# Mutating a nanobody against yeast sister chromatid cohesion protein 1

The target, from *Saccharomyces cerevisiae* sister chromatid cohesion protein 1: MASKAIVQMAKILRKELSEEKEVIFTDVLKSQANTEPENITKREASRGFFDILSLATEGCIGLSQTEAFGNIKIDAKPALFERFI

The starting nanobody: QVQLQESGGGLVQAGGSLRLSCAASGISISNYYVAWYRQTPGKQRERIAIIDTDGNTDYVDSVKGRFTISRDDAKNTMYLQMNSLIPEDTAVYYCNLARLRRNGLESFWGRGTQVTVSS

Modelled complex:
């Protein structure tokens, strides 16, 4: 049984990636936390990253980062709309 | 070339313990996120534990306090200590290496090891 956090992340990404062809990870964290970016803790950001890494590992999303330590871009793959419902 | 080999699985009584190992060859684990996943027949594979290069960890609620992920980069090996096992822990367990590179995700999987917990 997948964790509630990964299921919730997948749900958020399905909504946002149905409207945009790609989204920025930090914007997803801001939306998920419903708060200012500076109020997101290091632990919350690390847990969020673990979740998108796992979704990417399972083939649900694509991840890219064109600059070292730059923005992480997220795009949907078909499995995102089929798994972790 | 790259191989991940799990070991330490088997049959154990409820309440018992097992230690899973995953030895990597053809690659150094030092720059990778290390994770353990498990899968029961007919269900999606789930990530149960993850550890980053700095030693930060996360666990699914069902294993918190019972399972401990660790890594030994010098031995190129990762571990999952499994305590207080229950029949619901019965699954095939997979080790995984992952990192985000400039051109996308790089990920490697082990072949899996069966853990069976009897009551």
């Amino acid at each position: 049984m997948a964790s509630k956090a990964i299921v919730q992340m997948a749900k958020i990404l399905r909504k946002e990636l149905s409207e945009e062809k790609e989204v920025i990870f930090t914007d997803v964290l801001k939306s998920q936390a419903n708060t200012e970016p500076e109020n997101i803790t290091k632990r919350e950001a690390s847990r969020g990253f673990f979740d998108i890494l796992s979704l990417a590992t399972e083939g649900c999303i694509g991840l890219s980062q064109t600059e070292a330590f730059g923005n992480i871009k997220i795009d949907a793959k078909p499995a995102l709309f089929e798994r972790f419902i | 070339q790259v191989q991940l080999q799990e070991s330490g699985g088997g049959l154990v009584q409820a309440g018992g313990s097992l230690r899973l190992s995953c030895a990597a060859s053809g690659i150094s684990i030092s720059n990778y996120y290390v994770a353990w996943y498990r899968q029961t027949p007919g269900k999606q594979r789930e990530r149960i534990a993850i550890i980053d290069t700095d030693g930060n960890t996360d666990y699914v609620d069902s294993v918190k306090g019972r399972f401990t992920i660790s890594r030994d980069d010098a031995k190129n090996t990762m571990y999952l200590q499994m305590n207080s096992l229950i029949p619901e822990d019965t699954a095939v367990y997979y080790c995984n290496l992952a990192r985000l590179r400039r051109n996308g995700l790089e990920s490697f999987w082990g072949r899996g090891t069966q853990v069976t917990v009897s009551s």

The site is largely helical. Target Phe49, Phe50, Leu53 and Ala56 form a hydrophobic patch, with Lys42, Arg43 and Arg47 on one side and Thr57, Glu58 and a strand carrying Leu63 on the other. The nanobody meets it with all three CDR loops and part of its framework.

Numbering is sequential along each chain, not by an antibody scheme. All structures and effects are predicted, and real binding may differ. Each round mutates the parent sequence, the best design so far.

## Round 1: Tyr33Asn, Asp52Asn, Ala98Thr

With tyrosine 33 to asparagine, aspartate 52 to asparagine and alanine 98 to threonine, the modelled complex seems far more loosely bound. In the parent, these residues, one from each CDR, together cover target Phe49, Phe50 and Leu53. The variant has no reliable placement. Added polarity over this patch may be costly, but the mutations cannot be separated.

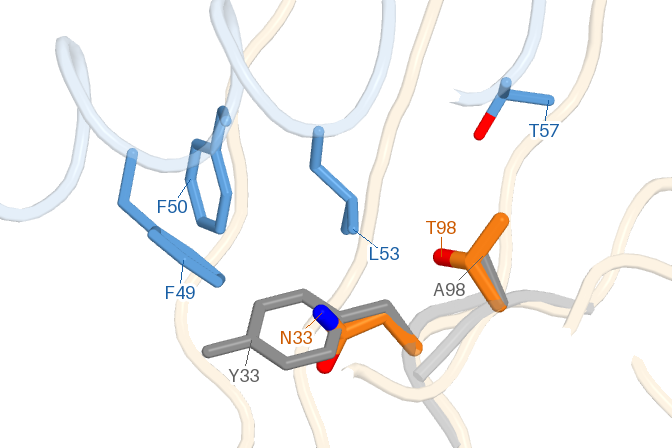
Tyr33Asn and Ala98Thr laid onto the parent's pose near target Phe50 and Leu53, with old side chains gray, new ones orange and target residues blue. Only one of the repeated predictions is pictured each time, with dashes for its possible hydrogen bonds; the text counts only contacts that most of the models share.

## Round 2: Asn56Gly, Leu100Thr, Leu105Ala

Once asparagine 56 to glycine, leucine 100 to threonine and leucine 105 to alanine are introduced, the binder is predicted to bind far more loosely. Asn56 only grazes target Phe50, but in CDR3, Leu100 rests on target Leu63 and Ile72, and Leu105 on Ala56 and Thr57. Shrinking both leucines plausibly removes too much hydrophobic surface, and no convincing pose remains.

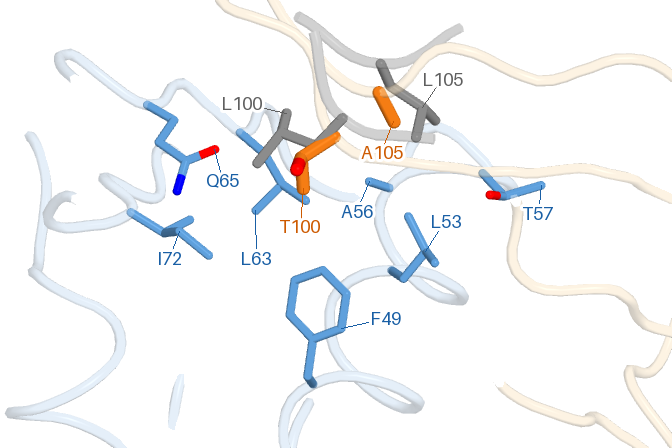
Leu100Thr and Leu105Ala near target Ala56, Thr57, Leu63 and Ile72.

## Round 3: Ile50Thr, Gly104Ala, Leu105Val

In the variant with isoleucine 50 to threonine, glycine 104 to alanine and leucine 105 to valine, the predicted hold is much weaker. Thr50 in CDR2 still meets target Phe50, Ala104 still skims Leu63, and Val105 trades Thr57 for Leu53 and Leu63. New hydrogen bonds form elsewhere, but framework contacts with target Glu58 and Met1 are lost. A polar hydroxyl beside Phe50 may contribute.

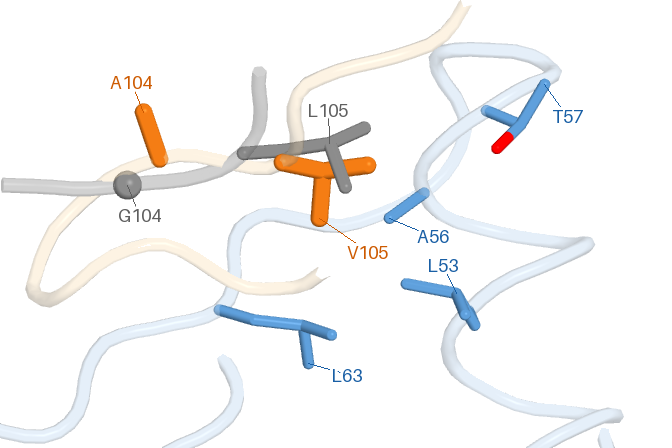
Leu105Val and Gly104Ala near target Leu53, Ala56, Thr57 and Leu63.

## Round 4: Asp52Ile, Gly104Leu, Leu105Arg

Predicted affinity after aspartate 52 to isoleucine, glycine 104 to leucine and leucine 105 to arginine is greatly reduced. The binder finds no dependable pose. Arginine brings charge to the spot against target Ala56, and Leu104 may crowd CDR3 near Leu63, though Ile52, by Phe50, could also be responsible.

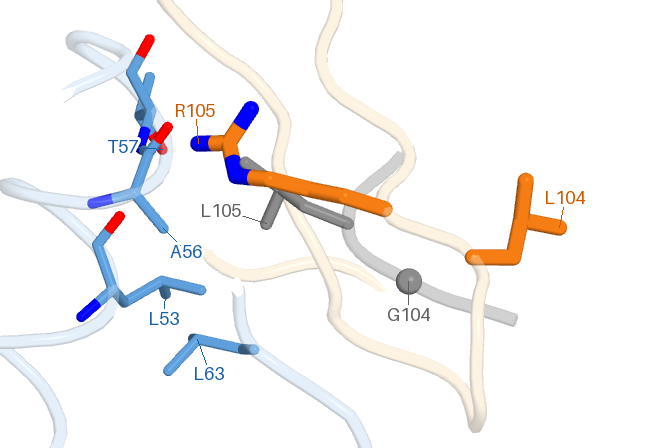
Leu105Arg and Gly104Leu laid onto the parent's pose near target Ala56, Thr57 and Leu63.

## Round 5: Ala98Phe

Alanine 98 to phenylalanine, placed in the parent sequence, seems strongly unfavorable to predicted binding. The alanine methyl sits against target Leu53, and with a ring there the binder cannot be placed with confidence. The space probably admits only a small side chain.

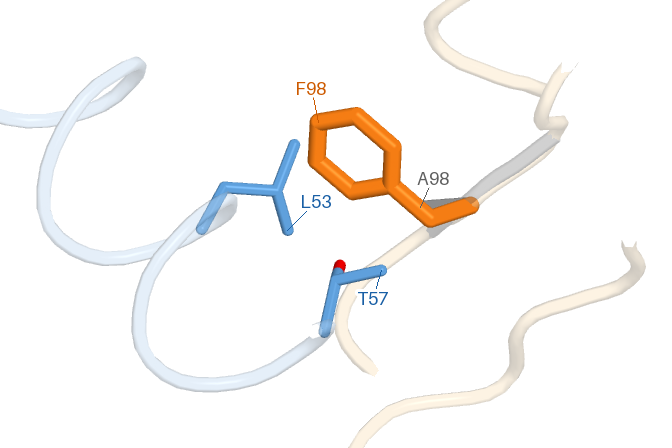
Ala98Phe laid onto the parent's pose beside target Leu53 and Thr57.

## Round 6: Tyr33Phe, Ile50Met, Asn96Thr

With tyrosine 33 to phenylalanine, isoleucine 50 to methionine and asparagine 96 to threonine, the modelled complex seems much looser. Tyr33 and Ile50 both lean on target Phe50 in the parent, while Asn96 brushes Thr57. The replacements look mild, yet the pose becomes uncertain. Flexible methionine may fit less well than branched isoleucine.

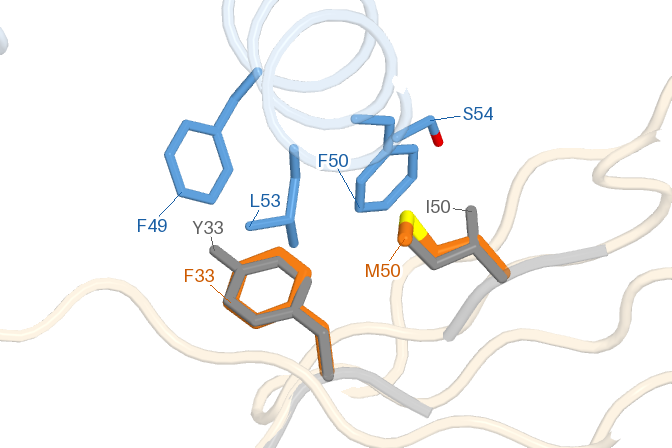
Tyr33Phe and Ile50Met near target Phe49, Phe50 and Leu53.

## Round 7: Ile50Val, Asn96Tyr, Arg102Ser

Once isoleucine 50 to valine, asparagine 96 to tyrosine and arginine 102 to serine are made, the binder is expected to bind more loosely. Val50 keeps target Phe50, and Tyr96 gains packing and a hydrogen bond with Thr57. However, Ser102 lacks the arginine's bond to the target Thr66 backbone, and framework Arg47 loses its salt bridge to target Asp51. The losses apparently outweigh the gain.

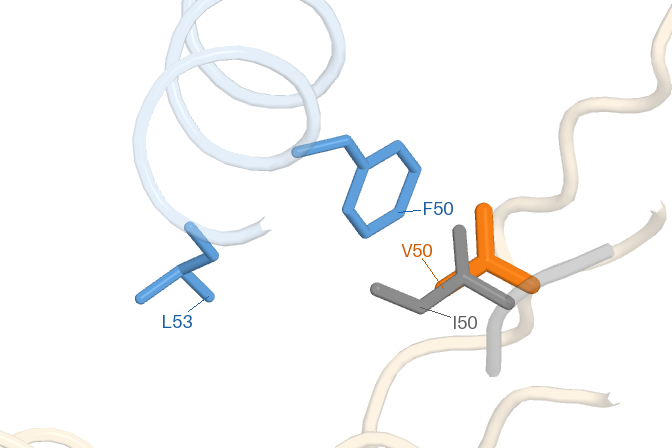
Ile50Val beside target Phe50 and Leu53.

## Round 8: Ser107Val

In the serine 107 to valine variant, the predicted hold is stronger. Either residue only grazes target Thr57, so direct contact explains little. Nearby Leu105 now reaches target Leu53, suggesting that valine helps position CDR3. This becomes the parent sequence.

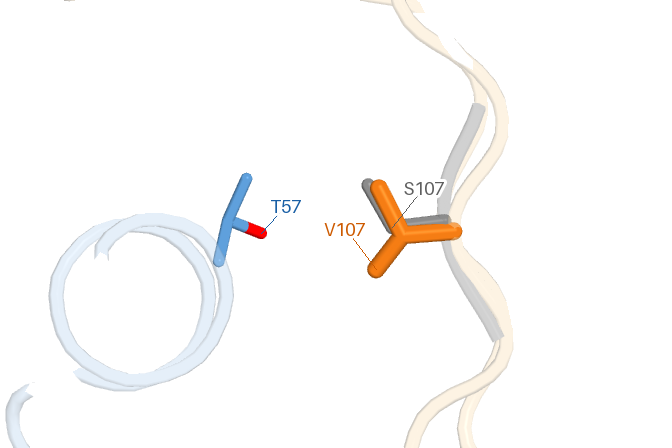
Ser107Val beside target Thr57.

## Round 9: Ile50Arg

Predicted affinity after isoleucine 50 to arginine falls sharply. Isoleucine lies against target Phe50, whereas the arginine variant has no trustworthy pose. A long, charged side chain probably cannot be buried in that space.

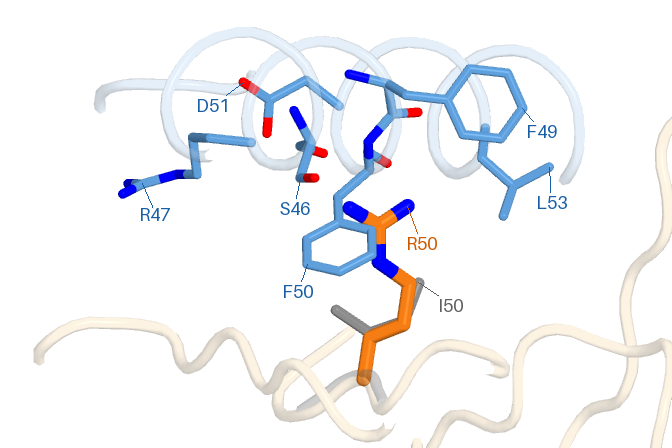
Ile50Arg laid onto the parent's pose near target Arg47, Phe50 and Asp51.

## Round 10: Tyr33Val, Asp52Asn, Asn56Ile

Tyrosine 33 to valine, aspartate 52 to asparagine and asparagine 56 to isoleucine together appear favorable to predicted binding. Val33 gives up target Phe49 but keeps Phe50 and Leu53, and Asn52 stays on Phe50. Where Asn56 made only glancing contact, Ile56 lies across target Lys42, Arg43, Ser46 and Phe50, presumably using the aliphatic stems of the basic residues.

Neighboring binder Asp54 reaches target Lys42, and the backbone of binder Thr57 hydrogen-bonds to target Arg47. CDR2 looks better seated, although no one mutation can take the credit. All three are carried forward.

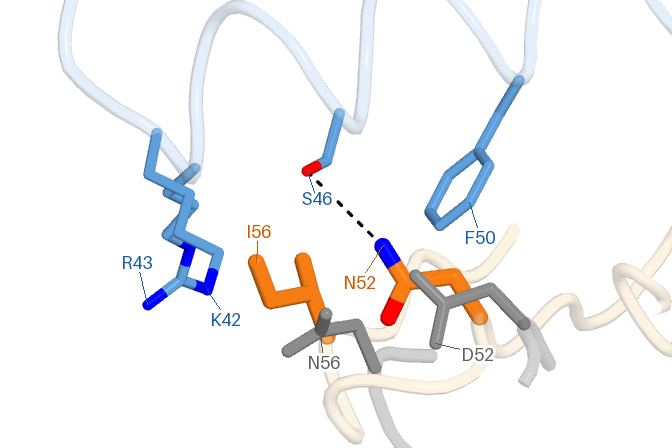
Asn56Ile and Asp52Asn near target Lys42, Arg43, Ser46 and Phe50.

## Round 11: Ile56Val, Asn96Ser, Gly104Ala

With isoleucine 56 to valine, asparagine 96 to serine and glycine 104 to alanine, the modelled complex seems far less tightly bound. The binder adopts a different pose. Val56 retains only target Phe50, Ser96 has no lasting contact, and Ala104 lands on Phe69, away from Leu63. Trimming position 56 may weaken an anchor, but the shift obscures the cause.

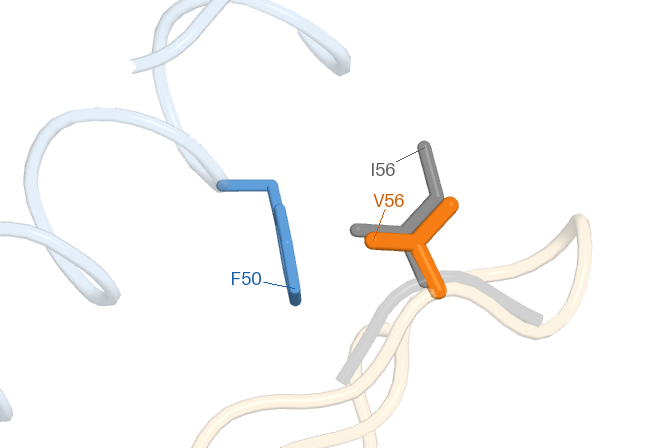
Ile56Val beside target Phe50, with the old binder laid onto the new pose.

## Round 12: Ile51Leu, Ile56Val, Val107Ser

Once isoleucine 51 to leucine, isoleucine 56 to valine and valine 107 to serine are introduced, predicted binding is looser. Leu51 loses a marginal contact with target Phe50. Val56 again misses target Lys42, Arg43 and Ser46, and the neighboring CDR2 contacts with Lys42 and Arg47 disappear. Valine looks too short here, though Ser107, still skimming target Thr57, also undoes an earlier gain.

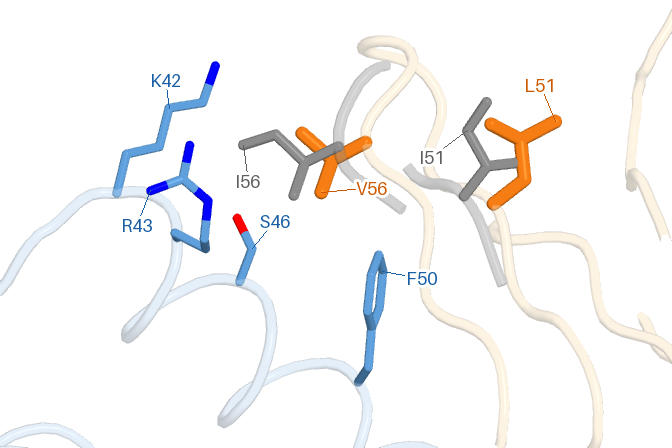
Ile56Val and Ile51Leu near target Lys42, Arg43, Ser46 and Phe50.

## Round 13: Asp58Ser

In the aspartate 58 to serine variant, the computed hold is far weaker. This CDR2 aspartate packs against target Phe50 and forms a salt bridge with target Arg47, despite lying near the like-charged Asp51. With serine, the binder changes pose and the residue hydrogen-bonds to target Ser54 instead. The carboxylate probably helps set the orientation.

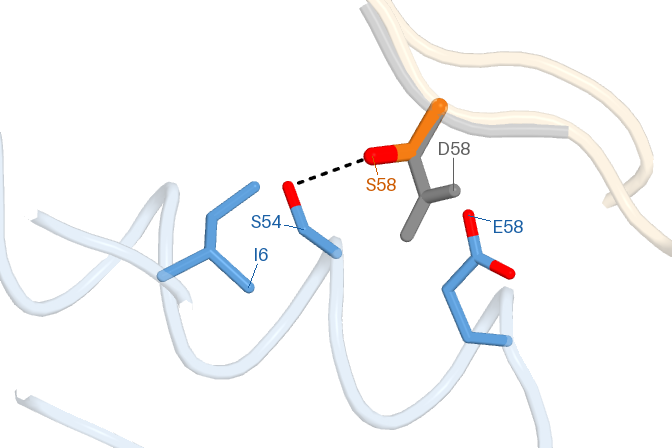
Asp58Ser near target Ile6, Ser54 and Glu58, with the old binder laid onto the new pose.

## Round 14: Ile50Leu

Predicted affinity after isoleucine 50 to leucine is much reduced. Leucine still touches target Phe50, but the backbone bond from binder Thr57 to target Arg47 is lost. That small change hardly explains so large a drop. Since the two residues are isomers, the position of the branch likely matters.

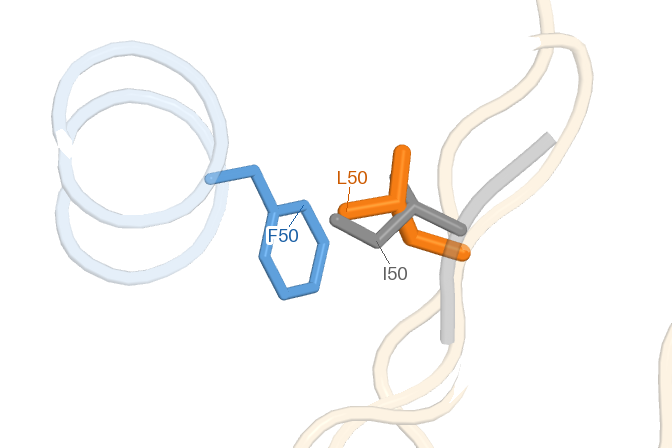
Ile50Leu beside target Phe50.

## Round 15: Thr57Asp, Leu100Val, Leu105Tyr

Threonine 57 to aspartate, leucine 100 to valine and leucine 105 to tyrosine together seem unfavorable to predicted binding. Binder residue 57 moves its backbone bond from target Arg47 to Arg43. Val100 leaves target Ile72 for Phe49, Ser64 and Gln65, while Tyr105 adds packing and hydrogen bonds with Leu53, Thr57 and Leu63. Meanwhile the framework releases target Met1 and Ile6, so the richer CDR3 contact may come at the expense of overall fit.

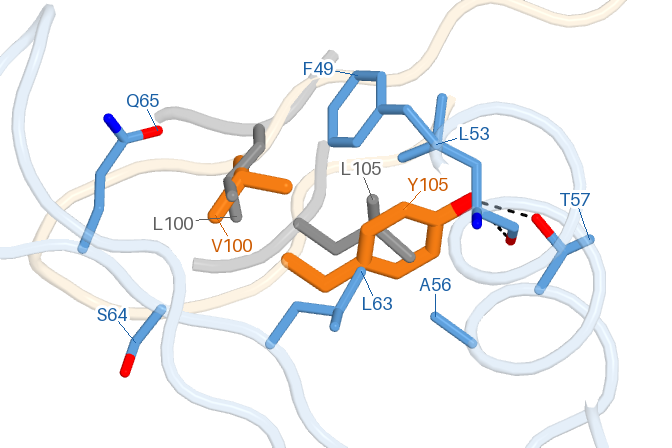
Leu100Val and Leu105Tyr near target Phe49, Leu53, Thr57 and Leu63.

## Round 16: Ile50Leu, Ile56Leu, Arg102Tyr

With isoleucine 50 to leucine, isoleucine 56 to leucine and arginine 102 to tyrosine, the modelled complex seems much more loosely bound. Leu56 keeps target Arg43 and Phe50 but misses Lys42 and Ser46. Tyr102, like the arginine, only brushes the target's Gln65 loop. Leu50 remains on Phe50, while binder Val33 slips off it. Leu50 was costly alone and could account for much of this.

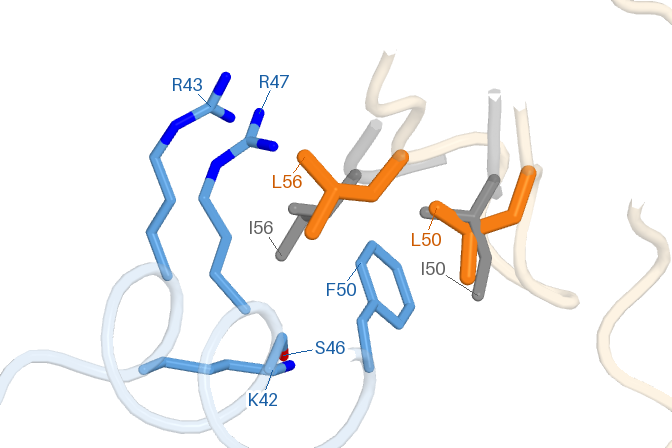
Ile56Leu and Ile50Leu near target Lys42, Arg43, Ser46 and Phe50.

## Round 17: Asn31Pro, Ile50Val, Asn96Gln

Once asparagine 31 to proline, isoleucine 50 to valine and asparagine 96 to glutamine are introduced, the binder is predicted to bind more tightly. Position 31 makes no lasting contact either way, though proline may stiffen CDR1. Val50 preserves the branched contact with target Phe50, and the longer Gln96 hydrogen-bonds to target Thr57, which asparagine only grazed. Contacts from binder Ala98 to target Leu53 and from framework Arg47 to Ile6 are lost.

Val50 and a hydrogen bond from position 96 also appeared in round 7, so context evidently matters. This trio passes into the parent sequence.

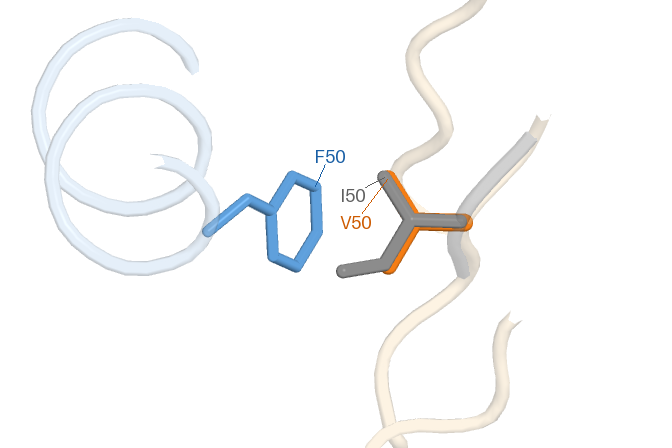
Ile50Val beside target Phe50.

## Round 18: Val50Thr

In the valine 50 to threonine variant, the predicted hold is weaker. Threonine has nearly the same shape and still meets target Phe50, but replaces a methyl with a hydroxyl that is probably costly to bury. The backbone bond of binder Thr57 also moves from target Arg47 to Arg43. The parent keeps valine.

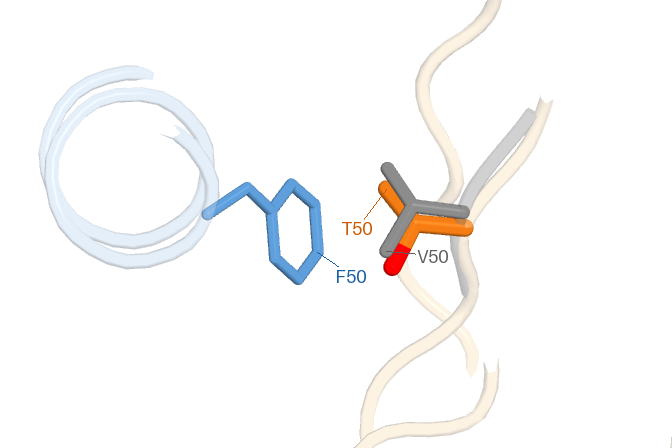
Val50Thr beside target Phe50.

## The resulting design

The best design comes from round 17: QVQLQESGGGLVQAGGSLRLSCAASGISISPYVVAWYRQTPGKQRERIAVINTDGITDYVDSVKGRFTISRDDAKNTMYLQMNSLIPEDTAVYYCQLARLRRNGLEVFWGRGTQVTVSS

It carries Pro31, Val33, Val50, Asn52, Ile56, Gln96 and Val107. Its modelled interface is confident, and its predicted binding is far better than the starting nanobody's.

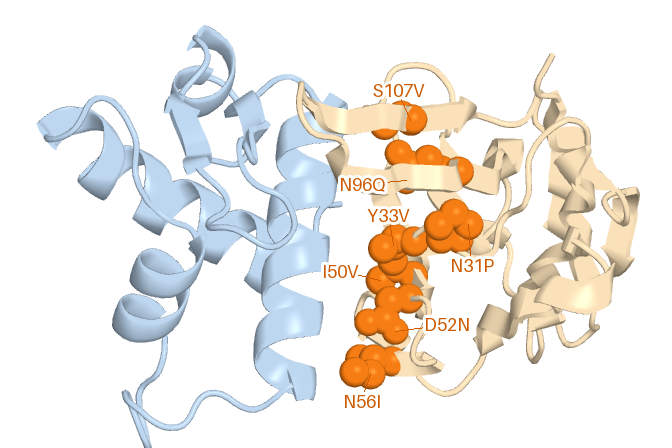
The whole final complex, with the target pale blue, the binder pale orange and side chains that differ from the start as orange spheres.

## What this target wants from a binder

The predictions favor a close-fitting cover for target Phe50, supplied by binder positions 33, 47, 50, 52, 56 and 58. Position 50 suits a hydrophobic, beta-branched residue, valine or isoleucine. Leucine, arginine and threonine each fare worse there as single mutations. Isoleucine at 56 spans the helix from Lys42 to Phe50 more fully than valine or leucine, and arrives alongside Val33 and Asn52.

Around this core, the modelled interface uses complementary charges. Binder Asp54 pairs with target Lys42, framework Arg47 with Asp51, and framework Arg45 with Glu58. Binder Asp58, beside target Arg47, is worth keeping.

In CDR3, the predictions favor a small residue at 98 and valine at 107, with Gln96 offering a hydrogen bond to target Thr57. Leu100 covers target Leu63 and Ile72, and Leu105 covers Ala56. Every variant replacing either leucine or Gly104 fares worse, though always with other mutations present. Avoid bulk at 98, polarity or charge at 50, and extra local contacts that cost the framework its hold.